# Reshaping a minibinder against a FeoA-like domain

We began with a 79-residue minibinder, modelled with one strand running alongside a strand of its target and a short helix and loop resting against a target helix. That target was a ferrous iron transporter FeoA-like domain-containing protein from Planctomycetota.

Target sequence: MTSLREIAVGSTAEVELITGSDPTSERLLEMGITPGVHVRVIGVAPLGCPLELEVRGYRLSIRRSDAARVAVFPSVGPRSPRAGSAPLRRPLPR

Starting binder: GRRPVQASEASIVERRGLPFLRVFVTFLDADGREREVVFEMPPAARRYPGDVSVDREGYRFTSVDASPRRLWFRVERLQ

Predicted structure:
């Protein structure tokens, strides 16, 4: 499971689900972090907590432990190869 | 950024079956002119002060300690 905590600053992820059924999960849902929404990670405070997010046109500040409760669909990383039958020219093996 | 500004109006609007607060804020900008902005935020902004903000027209509006009948914002100029 990939969570919002693992998403790189500047990247956007689509929320798959919120784990658990406790006050933390309720707060996340109330803040608008719901299945299907796109969330962009804007930054991390200097001490590593909280995370700053953009969702639905507003900004949220949440703890990294809370971000771990937000499962996201597999990311389309910035280095994904192009789709299709023709391989794209790459300078590096890997 | 100085003292908090009280929302001049706030009402519930619905988007795809979900409730949001539609908020009007009148504030003095950096030039001393009165301006009004309108934005939407989750109703939970009243329960989690400090954790929800909106950027509009070069300013950031962060919800702060709110009474049951009032919604207040810290207003900061964005650089």

The binder's Asp51 and Ser53 made backbone hydrogen bonds to the target's Ser61 and Arg59. Its Phe20, Pro42 and Val54 gathered around the target's Tyr58, while its Ala44, Arg47 and Tyr48 met the target's Glu30.

Every structure and binding effect here was computed rather than measured. Each candidate carried one binder substitution and was compared with the reference, the best design up to that point.

## A44D

The binder's Ala44, in the short helix, packed against the target's Glu30. With A44D, predicted affinity dropped far below the reference. No reliable pose emerged, plausibly because the substitution set one negative charge against another.

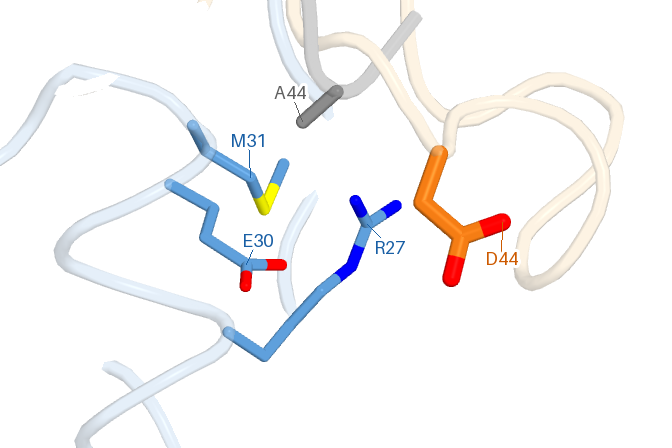
A44D beside the target's Arg27, Glu30 and Met31, with the old side chain gray, the new one orange and target residues blue. Only one of the repeated predictions is pictured each time, with dashes for its possible hydrogen bonds; some don't hold up in repeat predictions, and the text doesn't count them.

## V52Q

The binder's Val52, on the pairing strand, rested against the target's Leu60. For V52Q, the model expected binding to fall steeply. It could not place the binder with confidence; a longer, polar side chain probably suited this greasy spot poorly.

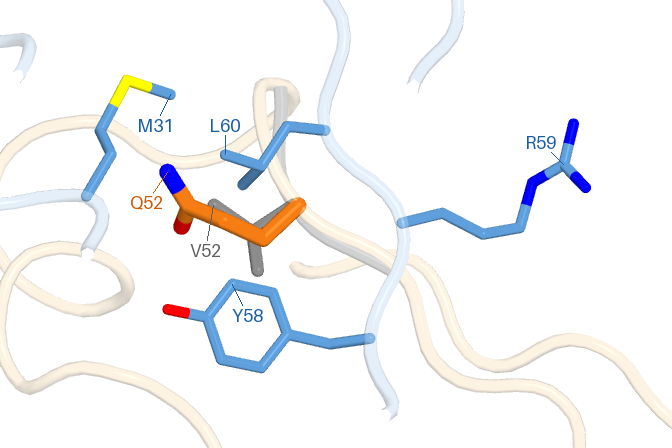
V52Q laid onto the earlier pose, with the target's Met31, Tyr58, Arg59 and Leu60.

## Y48D

From its loop, the binder's Tyr48 lay against the target's Arg27 and hydrogen-bonded to Glu30. Carrying Y48D, the binder was predicted to be badly impaired. Its pose became uncertain, likely because aspartate removed the ring and brought negative charge near Glu30.

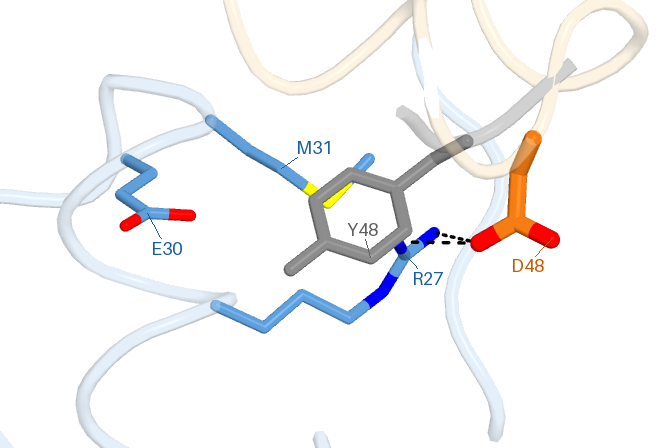
Y48D with the target's Arg27, Glu30 and Met31.

## F20M

The binder's Phe20, on the second strand, touched the target's Arg56 and Tyr58. F20M raised predicted affinity and became the reference. Methionine kept only the Tyr58 contact, but the binder's Leu18 now reached Arg56, and its Asp51 formed a salt bridge with the target's Arg27. A flexible side chain may have let the surfaces settle together.

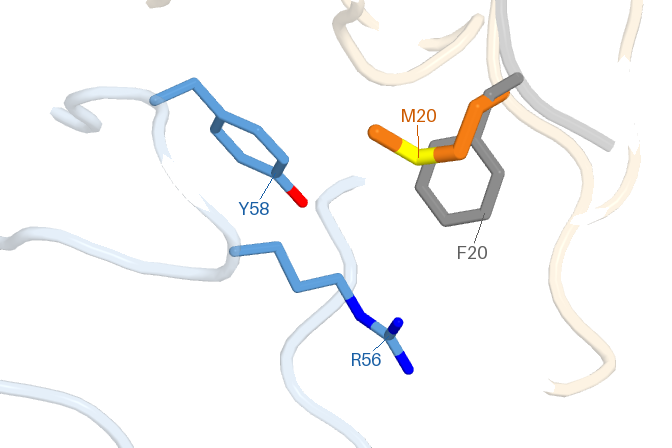
F20M with the target's Arg56 and Tyr58.

## Y48E

The binder's Tyr48 still met the target's Arg27 and Glu30. For Y48E, the model expected a sharp fall in binding. No dependable pose appeared, suggesting that an acid longer than aspartate was still no replacement for the ring.

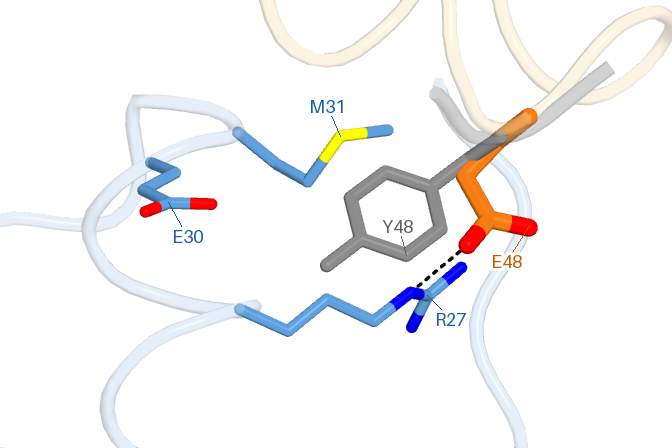
Y48E with the target's Arg27, Glu30 and Met31.

## V52A

The binder's Val52 again started out against the target's Leu60. Carrying V52A, the binder was modelled as weaker than the reference. Alanine only grazed the target's Met31, Tyr58, Arg59 and Leu60, although the binder's Tyr48 gained contact with Met31. Together with the glutamine result, this suggested a need for enough nonpolar bulk to fill the space.

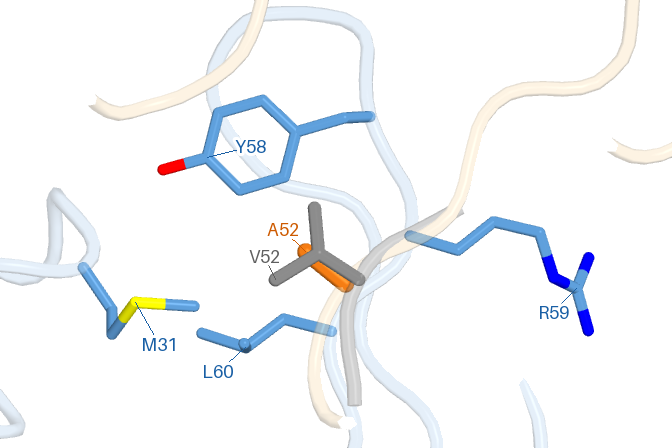
V52A among the target's Met31, Tyr58, Arg59 and Leu60.

## T26R

The binder's Thr26, on the second strand, had no lasting contact with the target. With T26R, predicted affinity increased, and we carried it forward alongside F20M. Arginine made no lasting contact either. The binder's Tyr48 picked up the target's Met31, but that had also happened with V52A, so the contacts did not readily explain the gain.

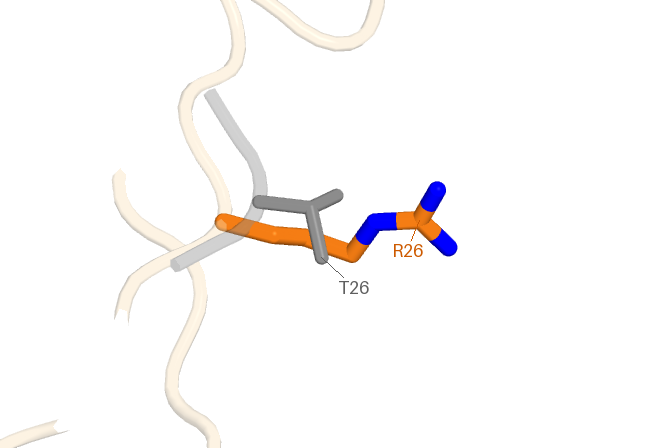
T26R, with no target residue near enough to draw.

## S53L

The binder's Ser53 paired through its backbone with the target's Arg59. For S53L, the model expected binding to fall a long way. It found no convincing pose. Leucine could in principle make the same backbone bond, so its bulk or lost polarity may have disturbed the pairing.

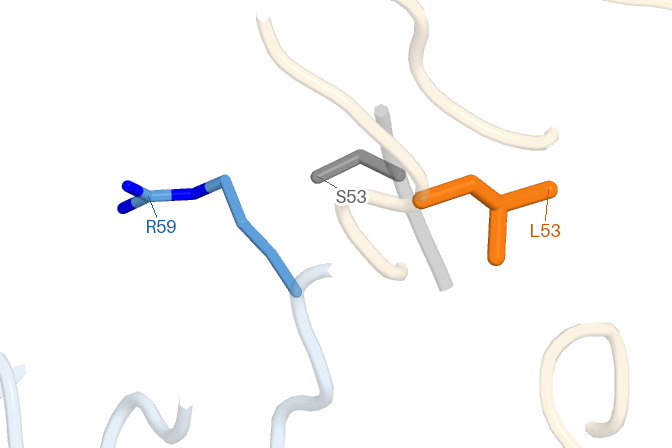
S53L laid onto the earlier pose, with the target's Arg59.

## R60K

The binder's Arg60, on the fifth strand, packed against the target's Arg59 despite their like charges. Carrying R60K, the binder was predicted to bind less well. Lysine traded that contact for a salt bridge with the target's Glu52. Arginines can stack their flat ends together, and such packing may have been worth more than the new charge pair.

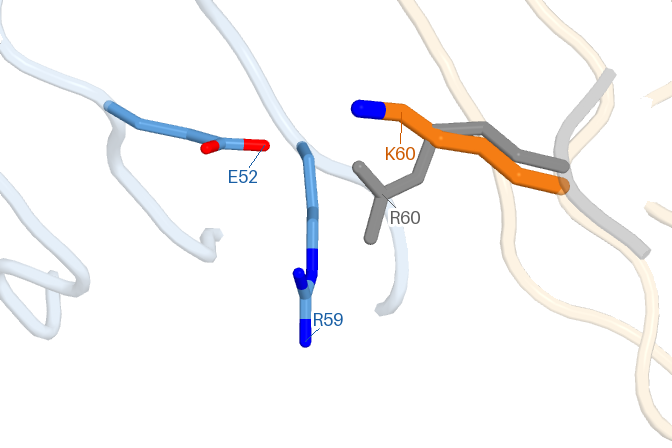
R60K with the target's Glu52 and Arg59.

## P42Y

The binder's Pro42, ending the third strand, nestled against the target's Met31 and Tyr58. P42Y left predicted affinity far below the reference. The pose was unresolved, perhaps because tyrosine overfilled the space or the backbone lost proline's rigidity.

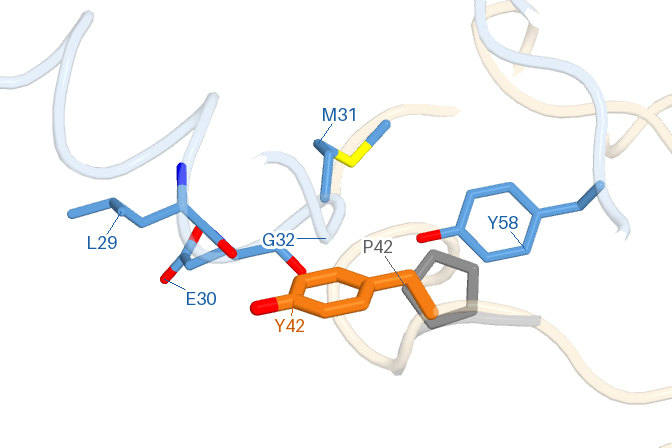
P42Y laid onto the earlier pose, with the target's Leu29, Glu30, Met31, Gly32 and Tyr58.

## P43K

The binder's Pro43, in the short helix, made no steady contact with the target. For P43K, the model expected binding to rise greatly, and the substitution joined F20M and T26R in the reference. Lysine also stayed clear of the target, but the binder's Arg15 gained a hydrogen bond involving the backbone with the target's Arg56, and its Leu18 reached Glu30 and Gly32. Removing proline may have let the helix and its neighbours sit differently.

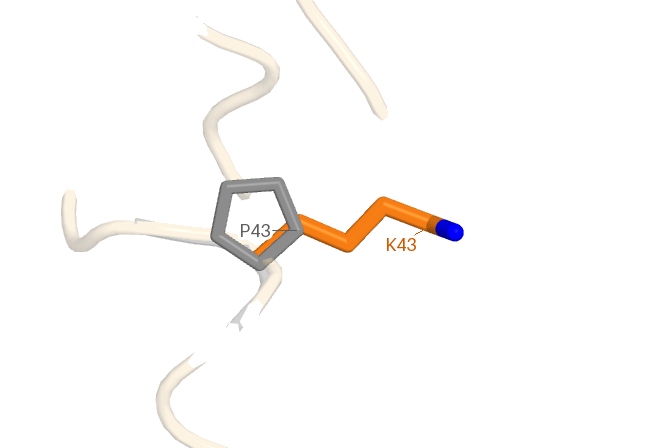
P43K, with no target residue near enough to draw.

## D51L

The binder's loop residue Asp51 held a salt bridge to the target's Arg27 and a backbone bond to Ser61. Carrying D51L, the binder was impaired in predicted binding. Leucine kept the backbone bond and touched the target's Met31, but the Arg27 bridge vanished, as did one between the binder's Asp55 and the target's Arg59. The added packing apparently did not repay the lost charge pairing.

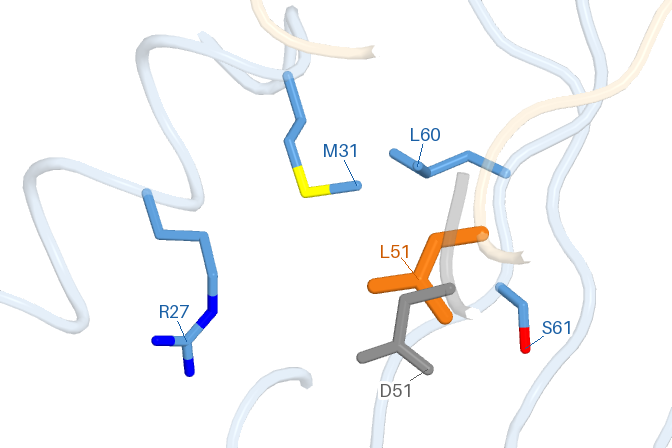
D51L with the target's Arg27, Met31, Leu60 and Ser61.

## Y48E on the updated reference

By now the binder's Tyr48 packed against the target's Arg27, Glu30 and Met31, and still hydrogen-bonded to Glu30. With Y48E, predicted affinity decreased sharply. Glutamate formed a salt bridge with Arg27 and touched Met31, but lost Glu30, and the binder's Arg15 let go of the target's Arg56. As before, an acid seemed unable to replace a broad, neutral ring beside Glu30.

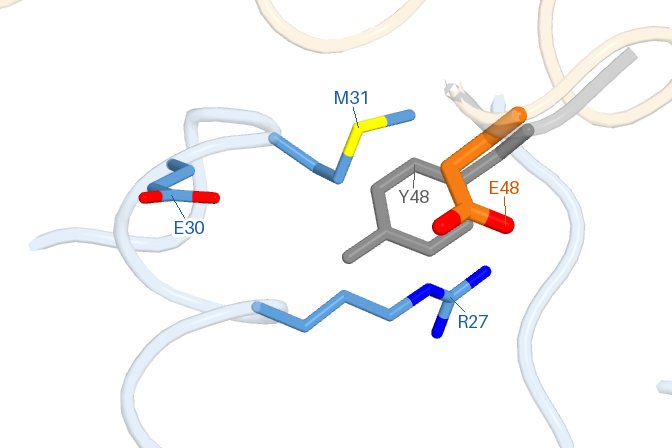
Y48E on the updated reference, with the target's Arg27, Glu30 and Met31.

## V25I

The binder's Val25, on the second strand, lacked any steady target contact. For V25I, the model expected binding to hold about level, and the reference stayed. Isoleucine was likewise out of contact, as might be expected of so conservative a change.

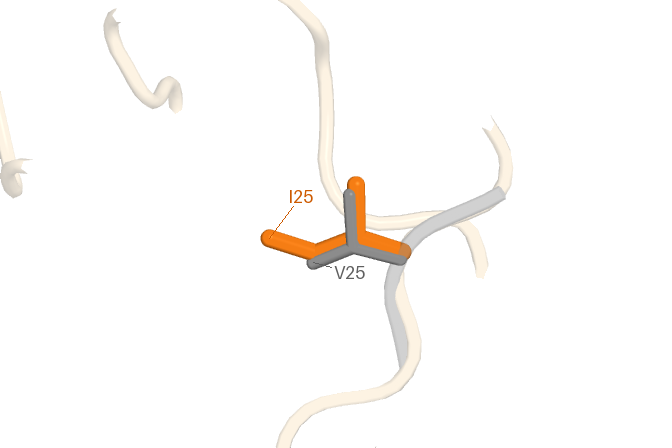
V25I, with no target residue near enough to draw.

## R16D

The binder's Arg16, in a loop, only brushed the target's Arg56. Carrying R16D, the binder was essentially unchanged in predicted binding, so we kept arginine. Aspartate also just brushed Arg56, and the bond from the binder's Arg15 to that residue disappeared. The position was perhaps too peripheral for reversing its charge to help.

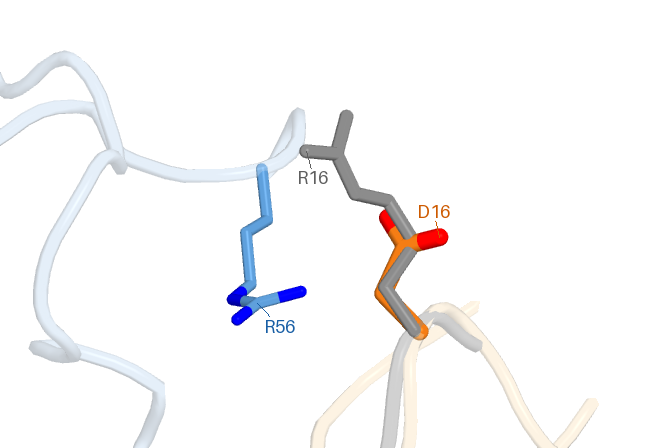
R16D with the target's Arg56.

## E14V

The binder's Glu14, on the first strand, had no persistent target contact. With E14V, predicted affinity roughly matched the reference, which we retained. Valine gained no contact, and the binder's Asp55 lost its bridge to the target's Arg59, suggesting that this bridge alone mattered little.

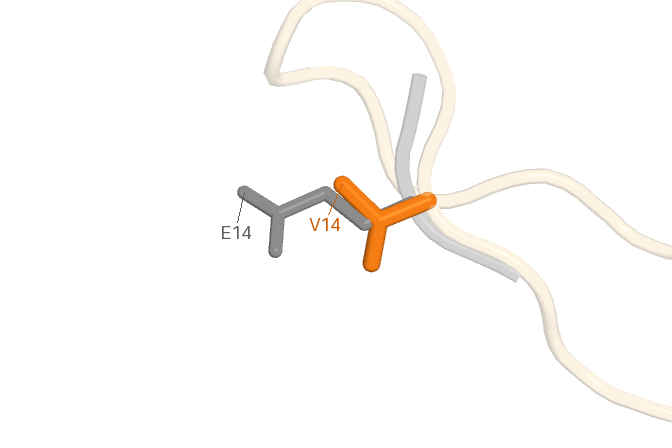
E14V, with no target residue near enough to draw.

## D51F

The binder's Asp51 still engaged the target's Arg27 and Ser61. For D51F, the model expected binding to fall. Phenylalanine packed on the target's Tyr58, and the strand pairing slipped by one residue: the binder's Gly50 and Val52 took over the backbone bonds to Ser61 and Arg59. Its Val52 and Val54 lost their packing on Tyr58, while its Ala45 reached Met31. As with leucine, giving up the Arg27 bridge probably contributed.

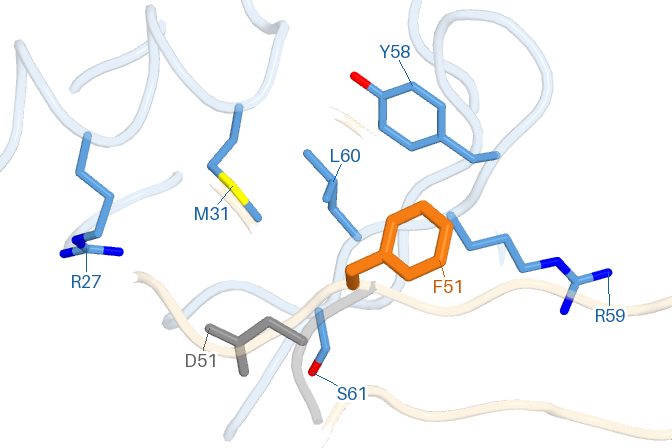
D51F with the target's Arg27, Met31, Tyr58, Arg59, Leu60 and Ser61.

## The resulting design

The best design was F20M+T26R+P43K, predicted to bind far better than the start, with a confidently modelled interface.

Final binder: GRRPVQASEASIVERRGLPMLRVFVRFLDADGREREVVFEMPKAARRYPGDVSVDREGYRFTSVDASPRRLWFRVERLQ

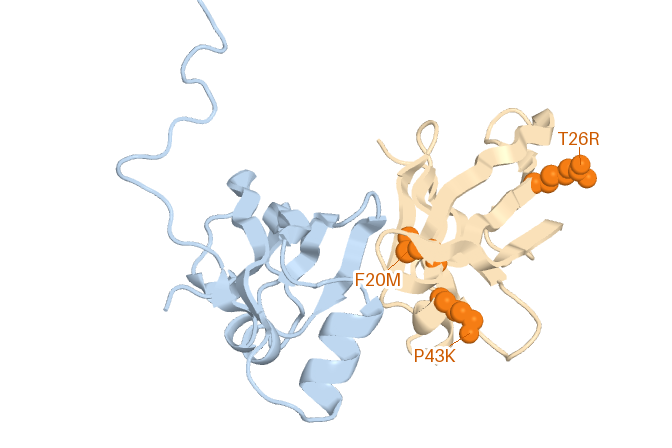
The final complex, with the target pale blue, the binder pale orange and the changed side chains as orange spheres.

## What this target wants from a binder

The predictions favored a strand paired with the target's Arg59 and Ser61, with serine rather than leucine at binder position 53. Around the target's Met31 and Tyr58, they favored well-fitted nonpolar side chains: methionine at binder position 20, compact proline at 42 and valine at 52. The binder's Leu18 and Val54 added packing, though neither was varied.

At the target helix, they favored tyrosine at binder position 48, alanine at 44, and aspartate at 51 to pair with Arg27. The binder's Arg47, also untested, supplied a salt bridge to Glu30. Across from the target's Arg59, arginine was preferred to lysine at binder position 60. Away from direct contact, arginine at 26 and lysine at 43 helped, for less certain reasons.

The predictions argued against acids facing the target's Glu30, a large ring at binder position 42, a smaller or polar residue at 52, and greasy replacements at 51 or 53. A new salt bridge did not make up for lost packing in the candidates that made that trade.